Student: What is the target here, and where does the starting nanobody sit on it?

The target's sequence: MQKFKITNAEGGAAFQVMVTPNANTNQLIGKENDVVQIDLKVVSNHAAIDRALVAFLAEKLGLSLEKIAITAGKSVEKRVVIVMGITPEEVEERLFR
The starting nanobody's sequence: DVQLVESGGGLVHPGGSLRLSCAASGRGVRNLIYGWFRQAPGKDREFVAAIIWIVGYTYYADSVQGRFTISRDNDKNSVYLQMNSLKPEDTAVYYCAAKGLWGPIDDLDDYDYWGRGTQVTVSS

Structure prediction before any mutation:
Amino acid sequence: MQKFKITNAEGGAAFQVMVTPNANTNQLIGKENDVVQIDLKVVSNHAAIDRALVAFLAEKLGLSLEKIAITAGKSVEKRVVIVMGITPEEVEERLFR
Amino acid sequence: DVQLVESGGGLVHPGGSLRLSCAASGRGVRNLIYGWFRQAPGKDREFVAAIIWIVGYTYYADSVQGRFTISRDNDKNSVYLQMNSLKPEDTAVYYCAAKGLWGPIDDLDDYDYWGRGTQVTVSS
């Protein structure tokens, strides 16, 4: 996970996620080369994956949906997730502990 | 609305360095992703680098990885592109652009705000 300085009024984190769609369950698999691996029970459609990913992470991180944004490069293999209101350390703790 | 003004372009020899600046003004300038794009004569505009302002996360096109560095200055609401080890292939008009936090970071169609561009020429 890339570490960031916390801004004055708000903290945040950004991290990379690889989603495997069409999975049997929604589940956090682990982390490989600093990329969070997540299975989602969702069809392989870009918008559907993003909606399911936001919902999954909001629940895992204890954040409201508006605190999560997703950006990605033209490659659809990896996504960059931006979370507001928690630190990179808190993200690590809530996802992997 | 957001306004973007680039500066710092010029003529430089191969292997040289140049630093581009993009001054942002307007409402909400700190809640944006800022990108640099470039357009060589006769070619399509292409992605160079981007920075997510609030967290400082950076993303680079493969062709410039290791040679270019994108950064920001909170006090001046400015984004910079430090270009090192310049090649003739880097000759282009360089554009500063900005977008919201959602969507593809390297897709020019997703960027809502654009500067007028600054010319970079790498020539012997």
């Amino acid at each position: 996970m890339q570490k960031f300085k916390i801004t004055n009024a708000e903290g945040g984190a950004a991290f990379q996620v690889m989603v495997t769609p069409n999975a049997n369950t929604n589940q956090l698999i682990g982390k490989e080369n600093d990329v969070v691996q997540i299975d989602l029970k969702v069809v392989s459609n870009h918008a559907a994956i993003d909606r399911a990913l936001v919902a999954f992470l909001a629940e895992k991180l204890g954040l409201s949906l508006e605190k999560i944004a997703i950006t990605a490069g033209k490659s659809v293999e990896k996504r960059v997730v931006i979370v507001m209101g928690i630190t990179p350390e808190e993200v690590e703790e809530r996802l992997f502990r | 609305d957001v306004q973007l003004v680039e500066s710092g372009g010029g003529l430089v020899h191969p292997g040289g360095s140049l630093r581009l600046s993009c001054a942002a003004s307007g409402r909400g300038v700190r809640n944006l992703i800022y990108g640099w794009f470039r357009q060589a004569p006769g070619k399509d505009r292409e992605f160079v680098a981007a920075i997510i302002w609030i967290v400082g996360y950076t993303y680079y096109a493969d062709s410039v990885q290791g040679r270019f560095t994108i950064s920001r200055d909170n006090d001046k609401n400015s984004v910079y592109l430090q270009m090192n080890s310049l090649k003739p292939e880097d000759t282009a008009v360089y554009y500063c652009a900005a977008k919201g936090l959602w969507g593809p970071i390297d897709d020019l169609d997703d960027y809502d705000y654009w500067g007028r561009g600054t010319q970079v020429t790498v020539s012997s």

Tutor: It is UPF0235 protein GWN00_26700, a bacterial protein. The modelled site is mostly greasy strand surface, including Ala69, Ile70, Ala72, Val80, Ile82 and Met84, beside a loop with Gly73 and Lys74. The nanobody covers it with CDR2 and a long CDR3. The backbones of its Gly103 and Ile105 pair with the target's strand at Ile70 and Ala72. Residues are numbered straight along each chain, not by an antibody scheme. Every structure and verdict here is computed: a structure prediction model's interface score sets each label, no assay does, and real binding remains unknown.

Student: Start with CDR3. What if L101E and D107E go in together?

Tutor: The predicted effect is strongly negative, so the parent stays. In the parent, Leu101 packs against the target's Ile82, while Asp107 has no steady contact. The candidate's pose is too uncertain to read new contacts from. A likely reason is that glutamate puts a charge where a greasy side chain had a greasy partner, though the pair doesn't isolate it.

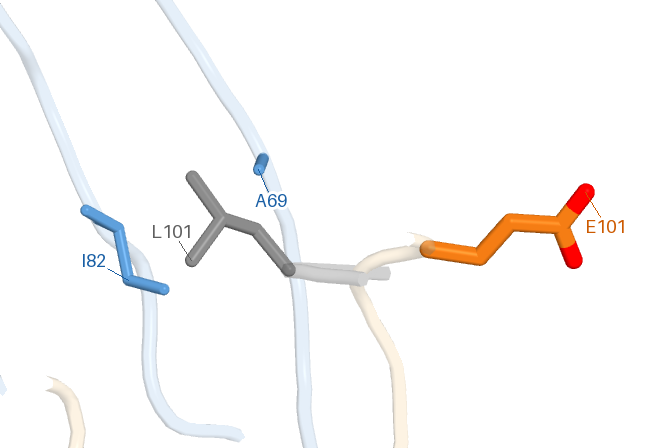
L101E laid onto the parent's pose, with the old side chain gray, the new one orange, and the target's Ala69 and Ile82 blue. The close-ups each come from a single predicted structure, whose polar contacts are dashed; the text goes by what most predictions agree on, which may be fewer bonds.

Student: Now V55L in CDR2 with W102Y in CDR3?

Tutor: This pair is predicted to be highly damaging, and the parent is kept. Val55 sits on the target's Gly12 and Ala13, and Trp102 covers Val54, Ala69 and Ile70. The model settles on no clear replacement for either. Both new side chains can still make greasy contacts, so perhaps their size or shape suits these spots less well.

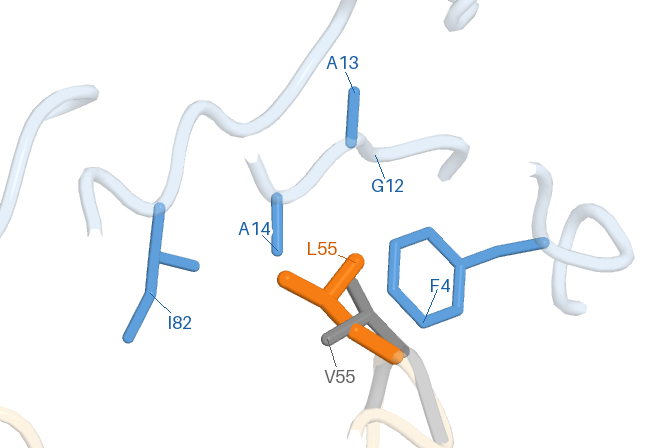
V55L laid onto the parent's pose, near the target's Phe4, Gly12, Ala13, Ala14 and Ile82.

Student: Back to position 101, with an uncharged side chain: L101Q plus D107L?

Tutor: It is expected to reduce affinity, plainly but less severely than the glutamate pair did, and the parent is unchanged. Leu101's contact with the target's Ile82 is again at stake, and again the new pose is unclear. Glutamine is polar, which probably suits that greasy neighbour poorly. The share owed to D107L is unknown.

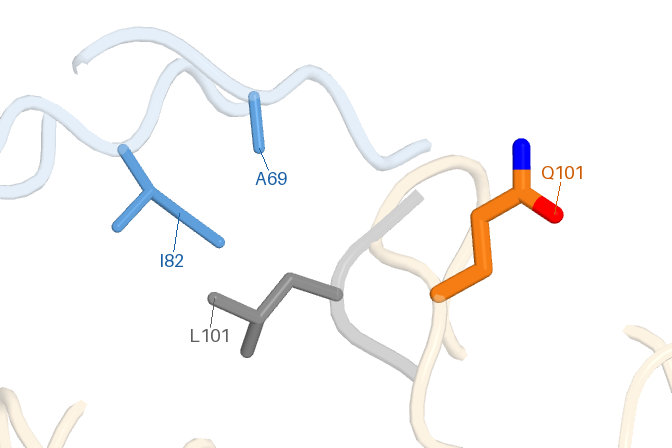
L101Q laid onto the parent's pose, with the target's Ala69 and Ile82.

Student: What about two neighbours at the tip of CDR3, P104I and I105Y?

Tutor: Together they are predicted to be strongly advantageous, and this candidate becomes the parent. Pro104 only grazed the target's Thr71 and Ala72, whereas Ile104 packs against Ala72, Gly73 and Lys74. Tyr105 keeps the backbone pairing with Ala72 and adds side-chain contact with Ala72 and Gly73, though its backbone hydrogen bond to Thr71 goes. The larger contact surface over the loop plausibly helps, but the two changes can't be separated.

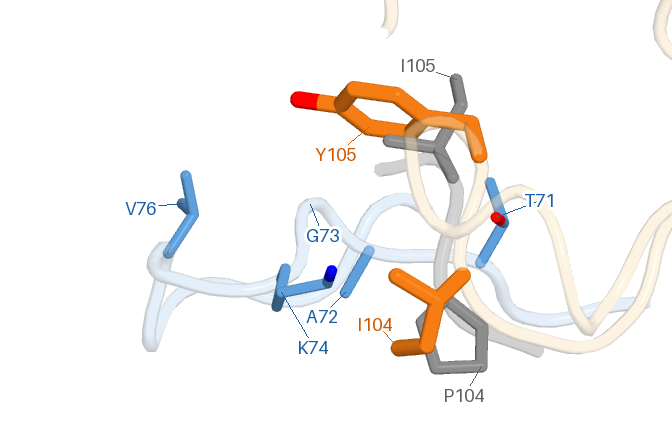
P104I and I105Y beside the target's Thr71, Ala72, Gly73, Lys74 and Val76.

Student: From that parent, W102N with I104V?

Tutor: The predicted effect is positive, a plain gain, and the pair is carried forward. Trp102 packed on the target's Asp50, Val54, Ala69 and Ile70. Asn102 touches less, keeping Ala69, but its side chain hydrogen-bonds to the backbone of Ile70. Val104 still covers Gly73 and Lys74. That new polar bond may repay the lost greasy contact, although I104V could contribute too.

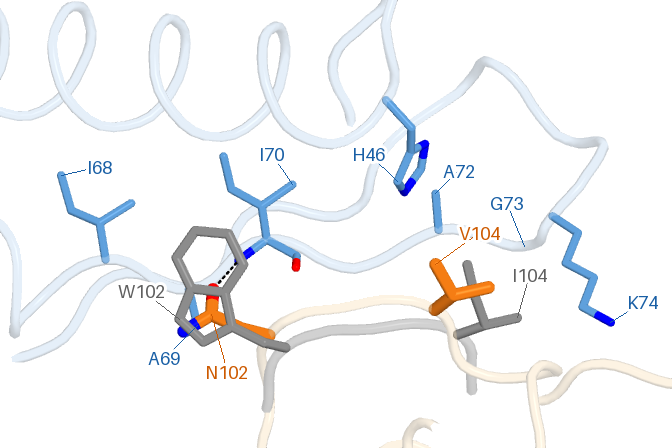
W102N and I104V near the target's His46, Ile68, Ala69, Ile70, Ala72, Gly73 and Lys74.

Student: Could aromatic bulk help nearby, with G103F and D106Y?

Tutor: No, this is predicted to be severely damaging, and the parent stands. Gly103 pairs through its backbone with the target's Ile70 and Ala72 and also bonds to Thr71. Asp106 packs on Gly73 and Lys74, and its side chain hydrogen-bonds to Lys74's backbone. No reliable new pose emerges. Phenylalanine's bulk may disturb the close backbone pairing, but D106Y also removes a useful acid.

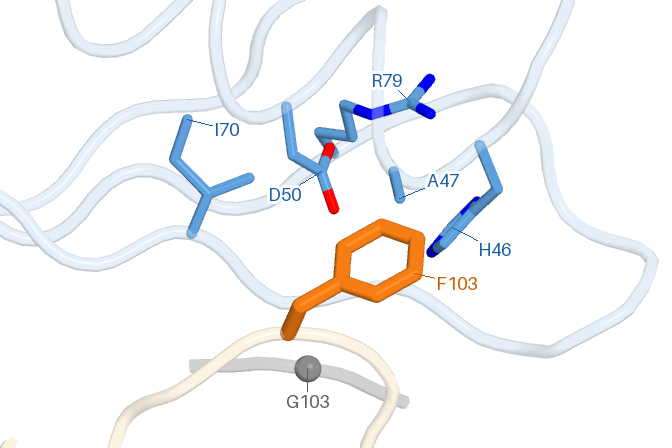
G103F laid onto the parent's pose, with the target's His46, Ala47, Asp50, Ile70 and Arg79.

Student: Then I52R in CDR2 with Y105F in CDR3?

Tutor: A large loss in affinity is expected, so the parent remains. Ile52 packs on the target's Ile82, and Tyr105 lies against Ala72 and Gly73. The model gives no dependable pose for the candidate. Arginine's charge is a probable misfit beside Ile82. Y105F removes only a hydroxyl, and its own effect can't be told apart.

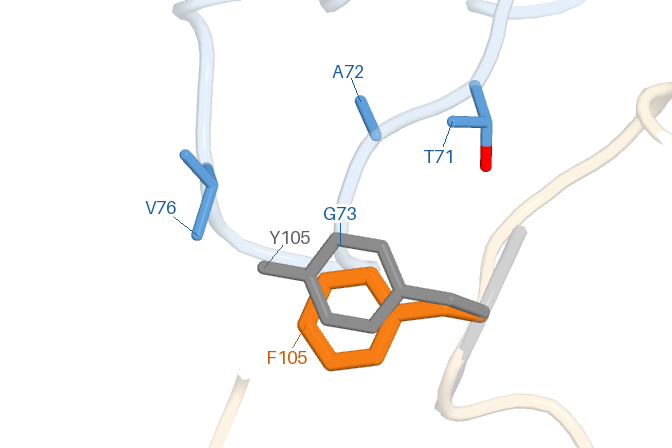
Y105F laid onto the parent's pose, with the target's Thr71, Ala72, Gly73 and Val76.

Student: How about Y57I in CDR2, together with V104I?

Tutor: The pair is predicted to be tolerated, with essentially no change, so the parent is kept. Tyr57 packs on the target's Val80; Ile57 does too and adds Phe4. Ile104 holds the same Gly73 and Lys74 as Val104. Swapping one greasy side chain for another similar one seems to cost little here.

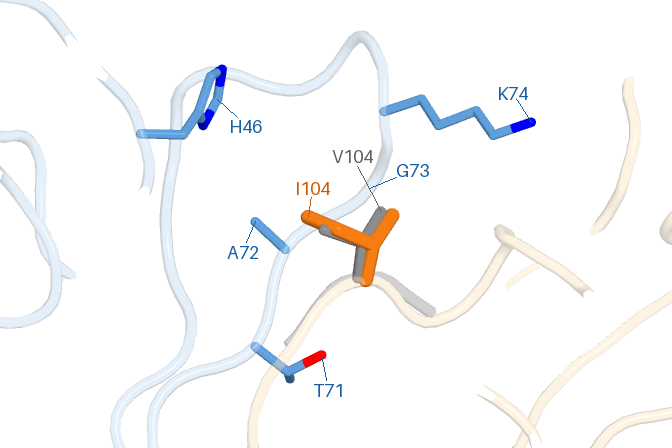
V104I near the target's His46, Thr71, Ala72, Gly73 and Lys74.

Student: Next, two polar swaps, N102S and D106Q?

Tutor: They are predicted to be strongly damaging, and the parent holds. Ser102 merely grazes the target's Ala69 and Ile70, losing Asn102's hydrogen bond to the Ile70 backbone. Gln106 still packs on Lys74 but drops Gly73 and the bond to Lys74's backbone. The pose shifts, and Val104 and Asp107 both let go of Lys74. Serine is shorter than asparagine, so it may not reach as well, but both positions weaken together.

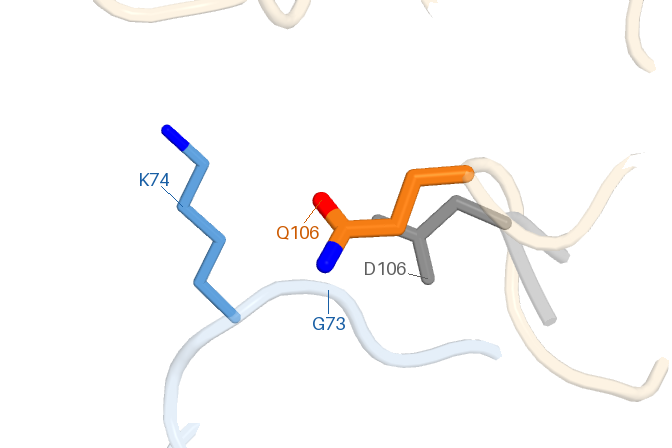
D106Q beside the target's Gly73 and Lys74.

Student: And I33T in CDR1 with D106N?

Tutor: This one is expected to reduce affinity, a plain loss, and the parent stays. Ile33 packs on the target's Thr71, while Thr33 makes no steady contact. Asn106 keeps the side-chain hydrogen bond to Lys74's backbone and still packs on Lys74, but not on Gly73. It also lacks aspartate's negative charge, which should favour a lysine neighbour. Either change could be responsible.

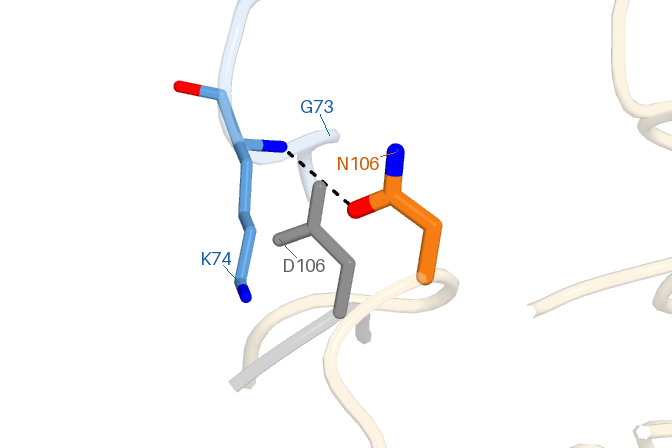
D106N beside the target's Gly73 and Lys74.

Student: What happens further out, with R30K in CDR1 and Y59G in CDR2?

Tutor: The predicted effect is negative, again a plain one, so nothing is carried forward. Neither Arg30 nor Lys30 has a steady target contact. Tyr59 just grazes the target's Val80, and Gly59 reaches nothing, while Ile54 gains Ile6. These contacts don't account for the loss. Glycine might loosen the loop, but that is a guess.

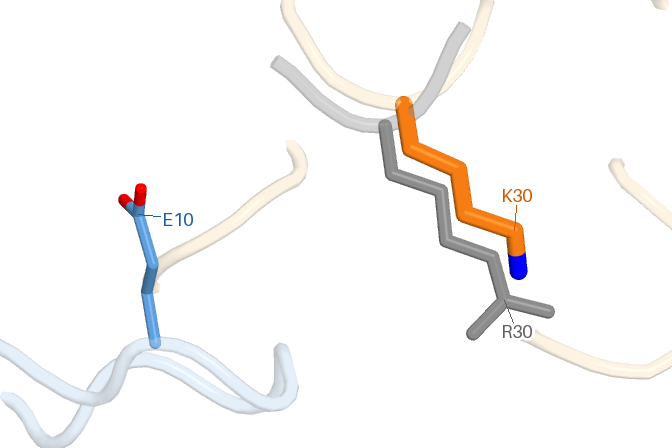
R30K near the target's Glu10.

Student: V55Y and L101V, then?

Tutor: Predicted to be highly damaging; the parent survives. Surprisingly, Tyr55 still packs on the target's Ala14, as Val55 did, and Val101 moves from Ala69 to Ile82. Contact is exchanged rather than lost, so the contacts don't explain so large a drop. Tyrosine's extra bulk may be awkward there, but nothing isolates it.

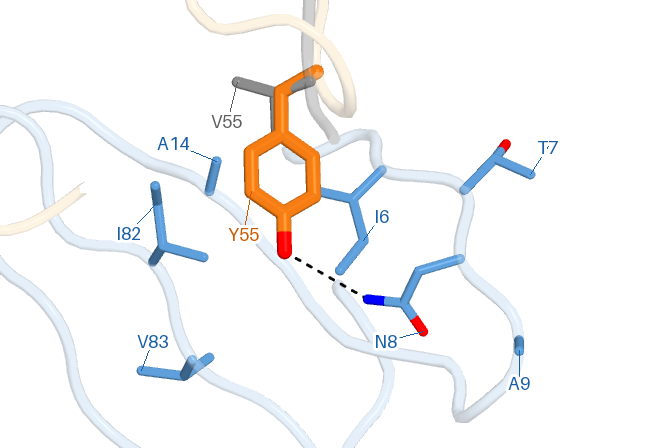
V55Y among the target's Ile6, Thr7, Asn8, Ala9, Ala14, Ile82 and Val83.

Student: Does position 105 need its ring? Try Y105I with D109S.

Tutor: A strongly negative effect is predicted, and the parent is retained. Ile105 keeps the backbone pairing with the target's Ala72 but loses the packing on Ala72 and Gly73. Nearby, Val104 and Asp107 release Lys74, and Asp106 loses its hydrogen bond to Lys74's backbone. Asp109 has no steady contact before or after the change to serine. Losing the tyrosine's broad ring probably weakens the hold on the loop, with D109S a possible contributor.

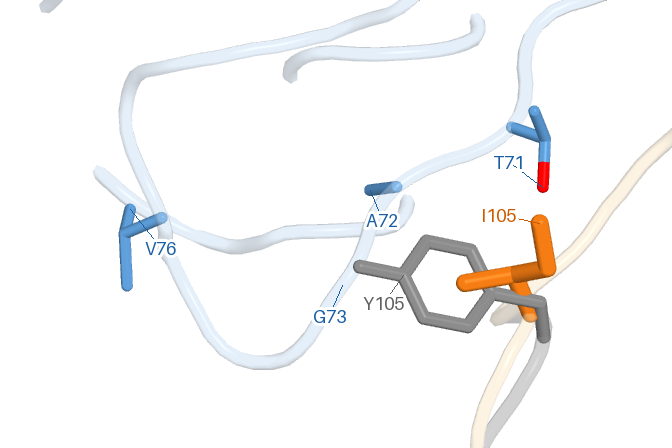
Y105I near the target's Thr71, Ala72, Gly73 and Val76.

Student: Would V104H with Y105L do any differently?

Tutor: It, too, is predicted to be strongly damaging, leaving the parent in place. His104 only skims the target's His46, Thr71, Ala72 and Gly73, where Val104 packed on Gly73 and Lys74. Leu105 keeps the backbone pairing with Ala72 but packs on Thr71 instead of Ala72 and Gly73. CDR2 gains contacts, including a hydrogen bond from Tyr57 to Gln16, yet they don't rescue the prediction. Histidine's polarity may suit this spot less than valine, but the changes are tangled.

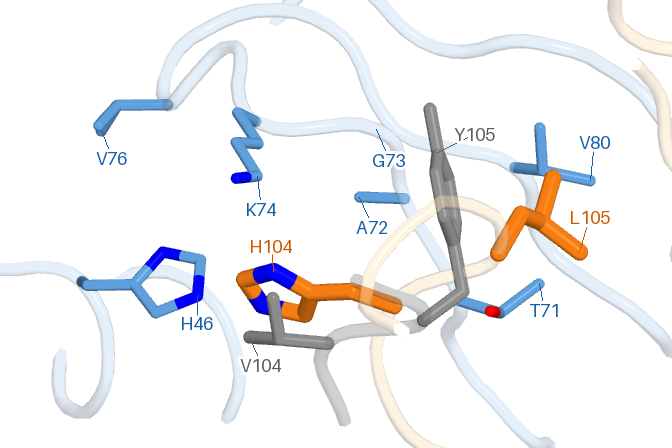
V104H and Y105L near the target's His46, Thr71, Ala72, Gly73, Lys74, Val76 and Val80.

Student: Suppose the leucine at 105 comes with a big aromatic instead: L101W and Y105L?

Tutor: Affinity is expected to fall sharply, and the parent is kept. Trp101 finds the target's Lys67, Ile68 and Met84, but the whole pose shifts. The backbone at position 105 now pairs with Ile70 instead of Ala72, and contacts from Ile33 to Thr71, Val55 to Ala14 and Asn102 to Ala69 disappear. Tryptophan's size may force the move, though Y105L could share in it.

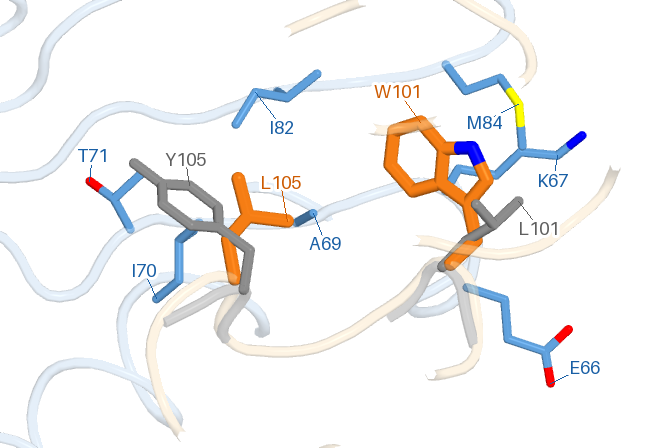
L101W and Y105L, with the old binder laid onto the new pose, near the target's Glu66, Lys67, Ala69, Ile70, Thr71, Ile82 and Met84.

Student: Now CDR2 alone: G56D with Y57R?

Tutor: That is predicted to be tolerated, about level with the parent, which stays. Neither Gly56 nor Asp56 has a steady contact. Tyr57 leaves the target's Val80, and Arg57 instead packs on Ala14 and hydrogen-bonds to its backbone through the side chain. The new polar bond may offset the lost greasy contact.

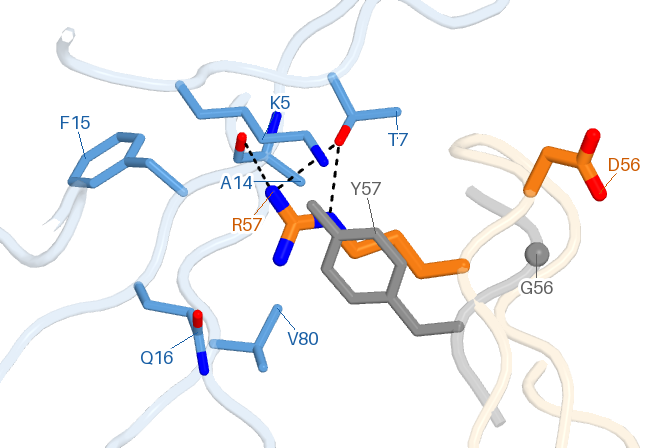
G56D and Y57R near the target's Lys5, Thr7, Ala14, Phe15, Gln16 and Val80.

Student: I52V with D106F?

Tutor: The prediction is strongly negative, so the parent remains. Val52 still packs on the target's Ile82, and Phe106 still packs on Gly73 and Lys74, but the hydrogen bond to Lys74's backbone is gone. The pose shifts, Gly103 loses its backbone bond to Thr71, and Val104 leaves Gly73 and Lys74. Phenylalanine can't replace aspartate's charge or polar bond, a plausible cause, though I52V is not cleared.

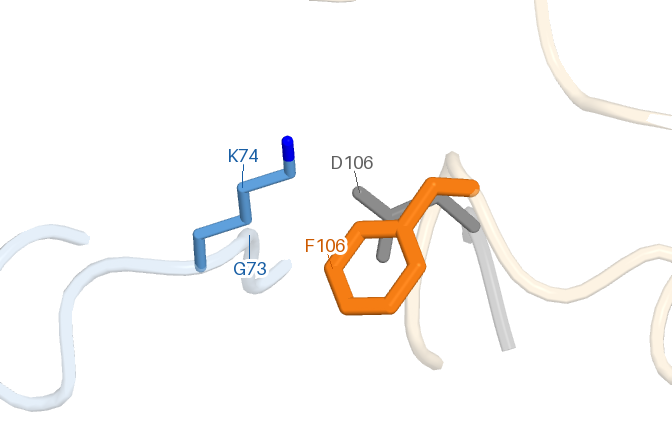
D106F beside the target's Gly73 and Lys74.

Student: And N102L with D106E, which keeps the acid?

Tutor: This is predicted to be severely damaging, and the parent is not replaced. Asn102's bond to the target's Ile70 backbone and Asp106's bond to Lys74's backbone are both put at risk, and no trustworthy pose shows what follows. Leucine cannot make asparagine's side-chain hydrogen bond, which may matter. Whether glutamate's extra length also hurts stays open.

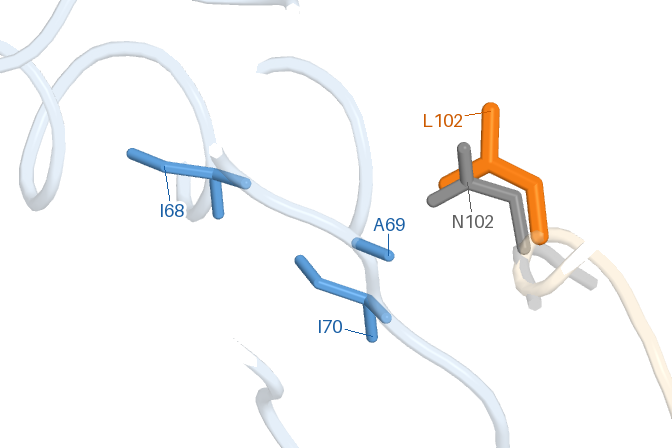
N102L near the target's Ile68, Ala69 and Ile70.

Student: So which design stands as the best?

Tutor: The one carrying W102N, P104V and I105Y relative to the start. It is predicted to be far better than the starting nanobody, with moderate confidence in its interface.

The best design's sequence: DVQLVESGGGLVHPGGSLRLSCAASGRGVRNLIYGWFRQAPGKDREFVAAIIWIVGYTYYADSVQGRFTISRDNDKNSVYLQMNSLKPEDTAVYYCAAKGLNGVYDDLDDYDYWGRGTQVTVSS

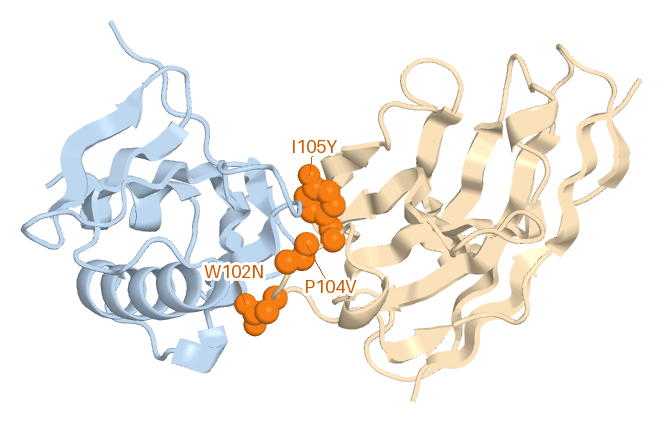
The whole final complex, target pale blue and binder pale orange, with the side chains that differ from the start as orange spheres.

Student: What does this target want from a binder?

Tutor: The predictions favor a CDR3 that pairs its backbone with the strand at Ile70 and Ala72 and then grips the loop at Gly73 and Lys74. At 103, glycine makes that pairing; the one bulky replacement came in a losing pair. At 102, asparagine bonds to Ile70's backbone, and serine and leucine both appeared in losing pairs. At 104, valine and isoleucine look interchangeable, while histidine is doubtful. At 105, favor tyrosine: phenylalanine, isoleucine and leucine all came with large losses. At 106, keep aspartate, since asparagine, glutamine, glutamate and aromatics all sat in losing candidates.

Around that core, keep greasy side chains of the present size: leucine at 101, isoleucine at 33 and 52, valine at 55. Be most wary of charge at 101 or 52. Position 57 is forgiving, accepting isoleucine or arginine. Nearly all these changes were tested in pairs, so treat each single-position lesson as a lead, not a proof.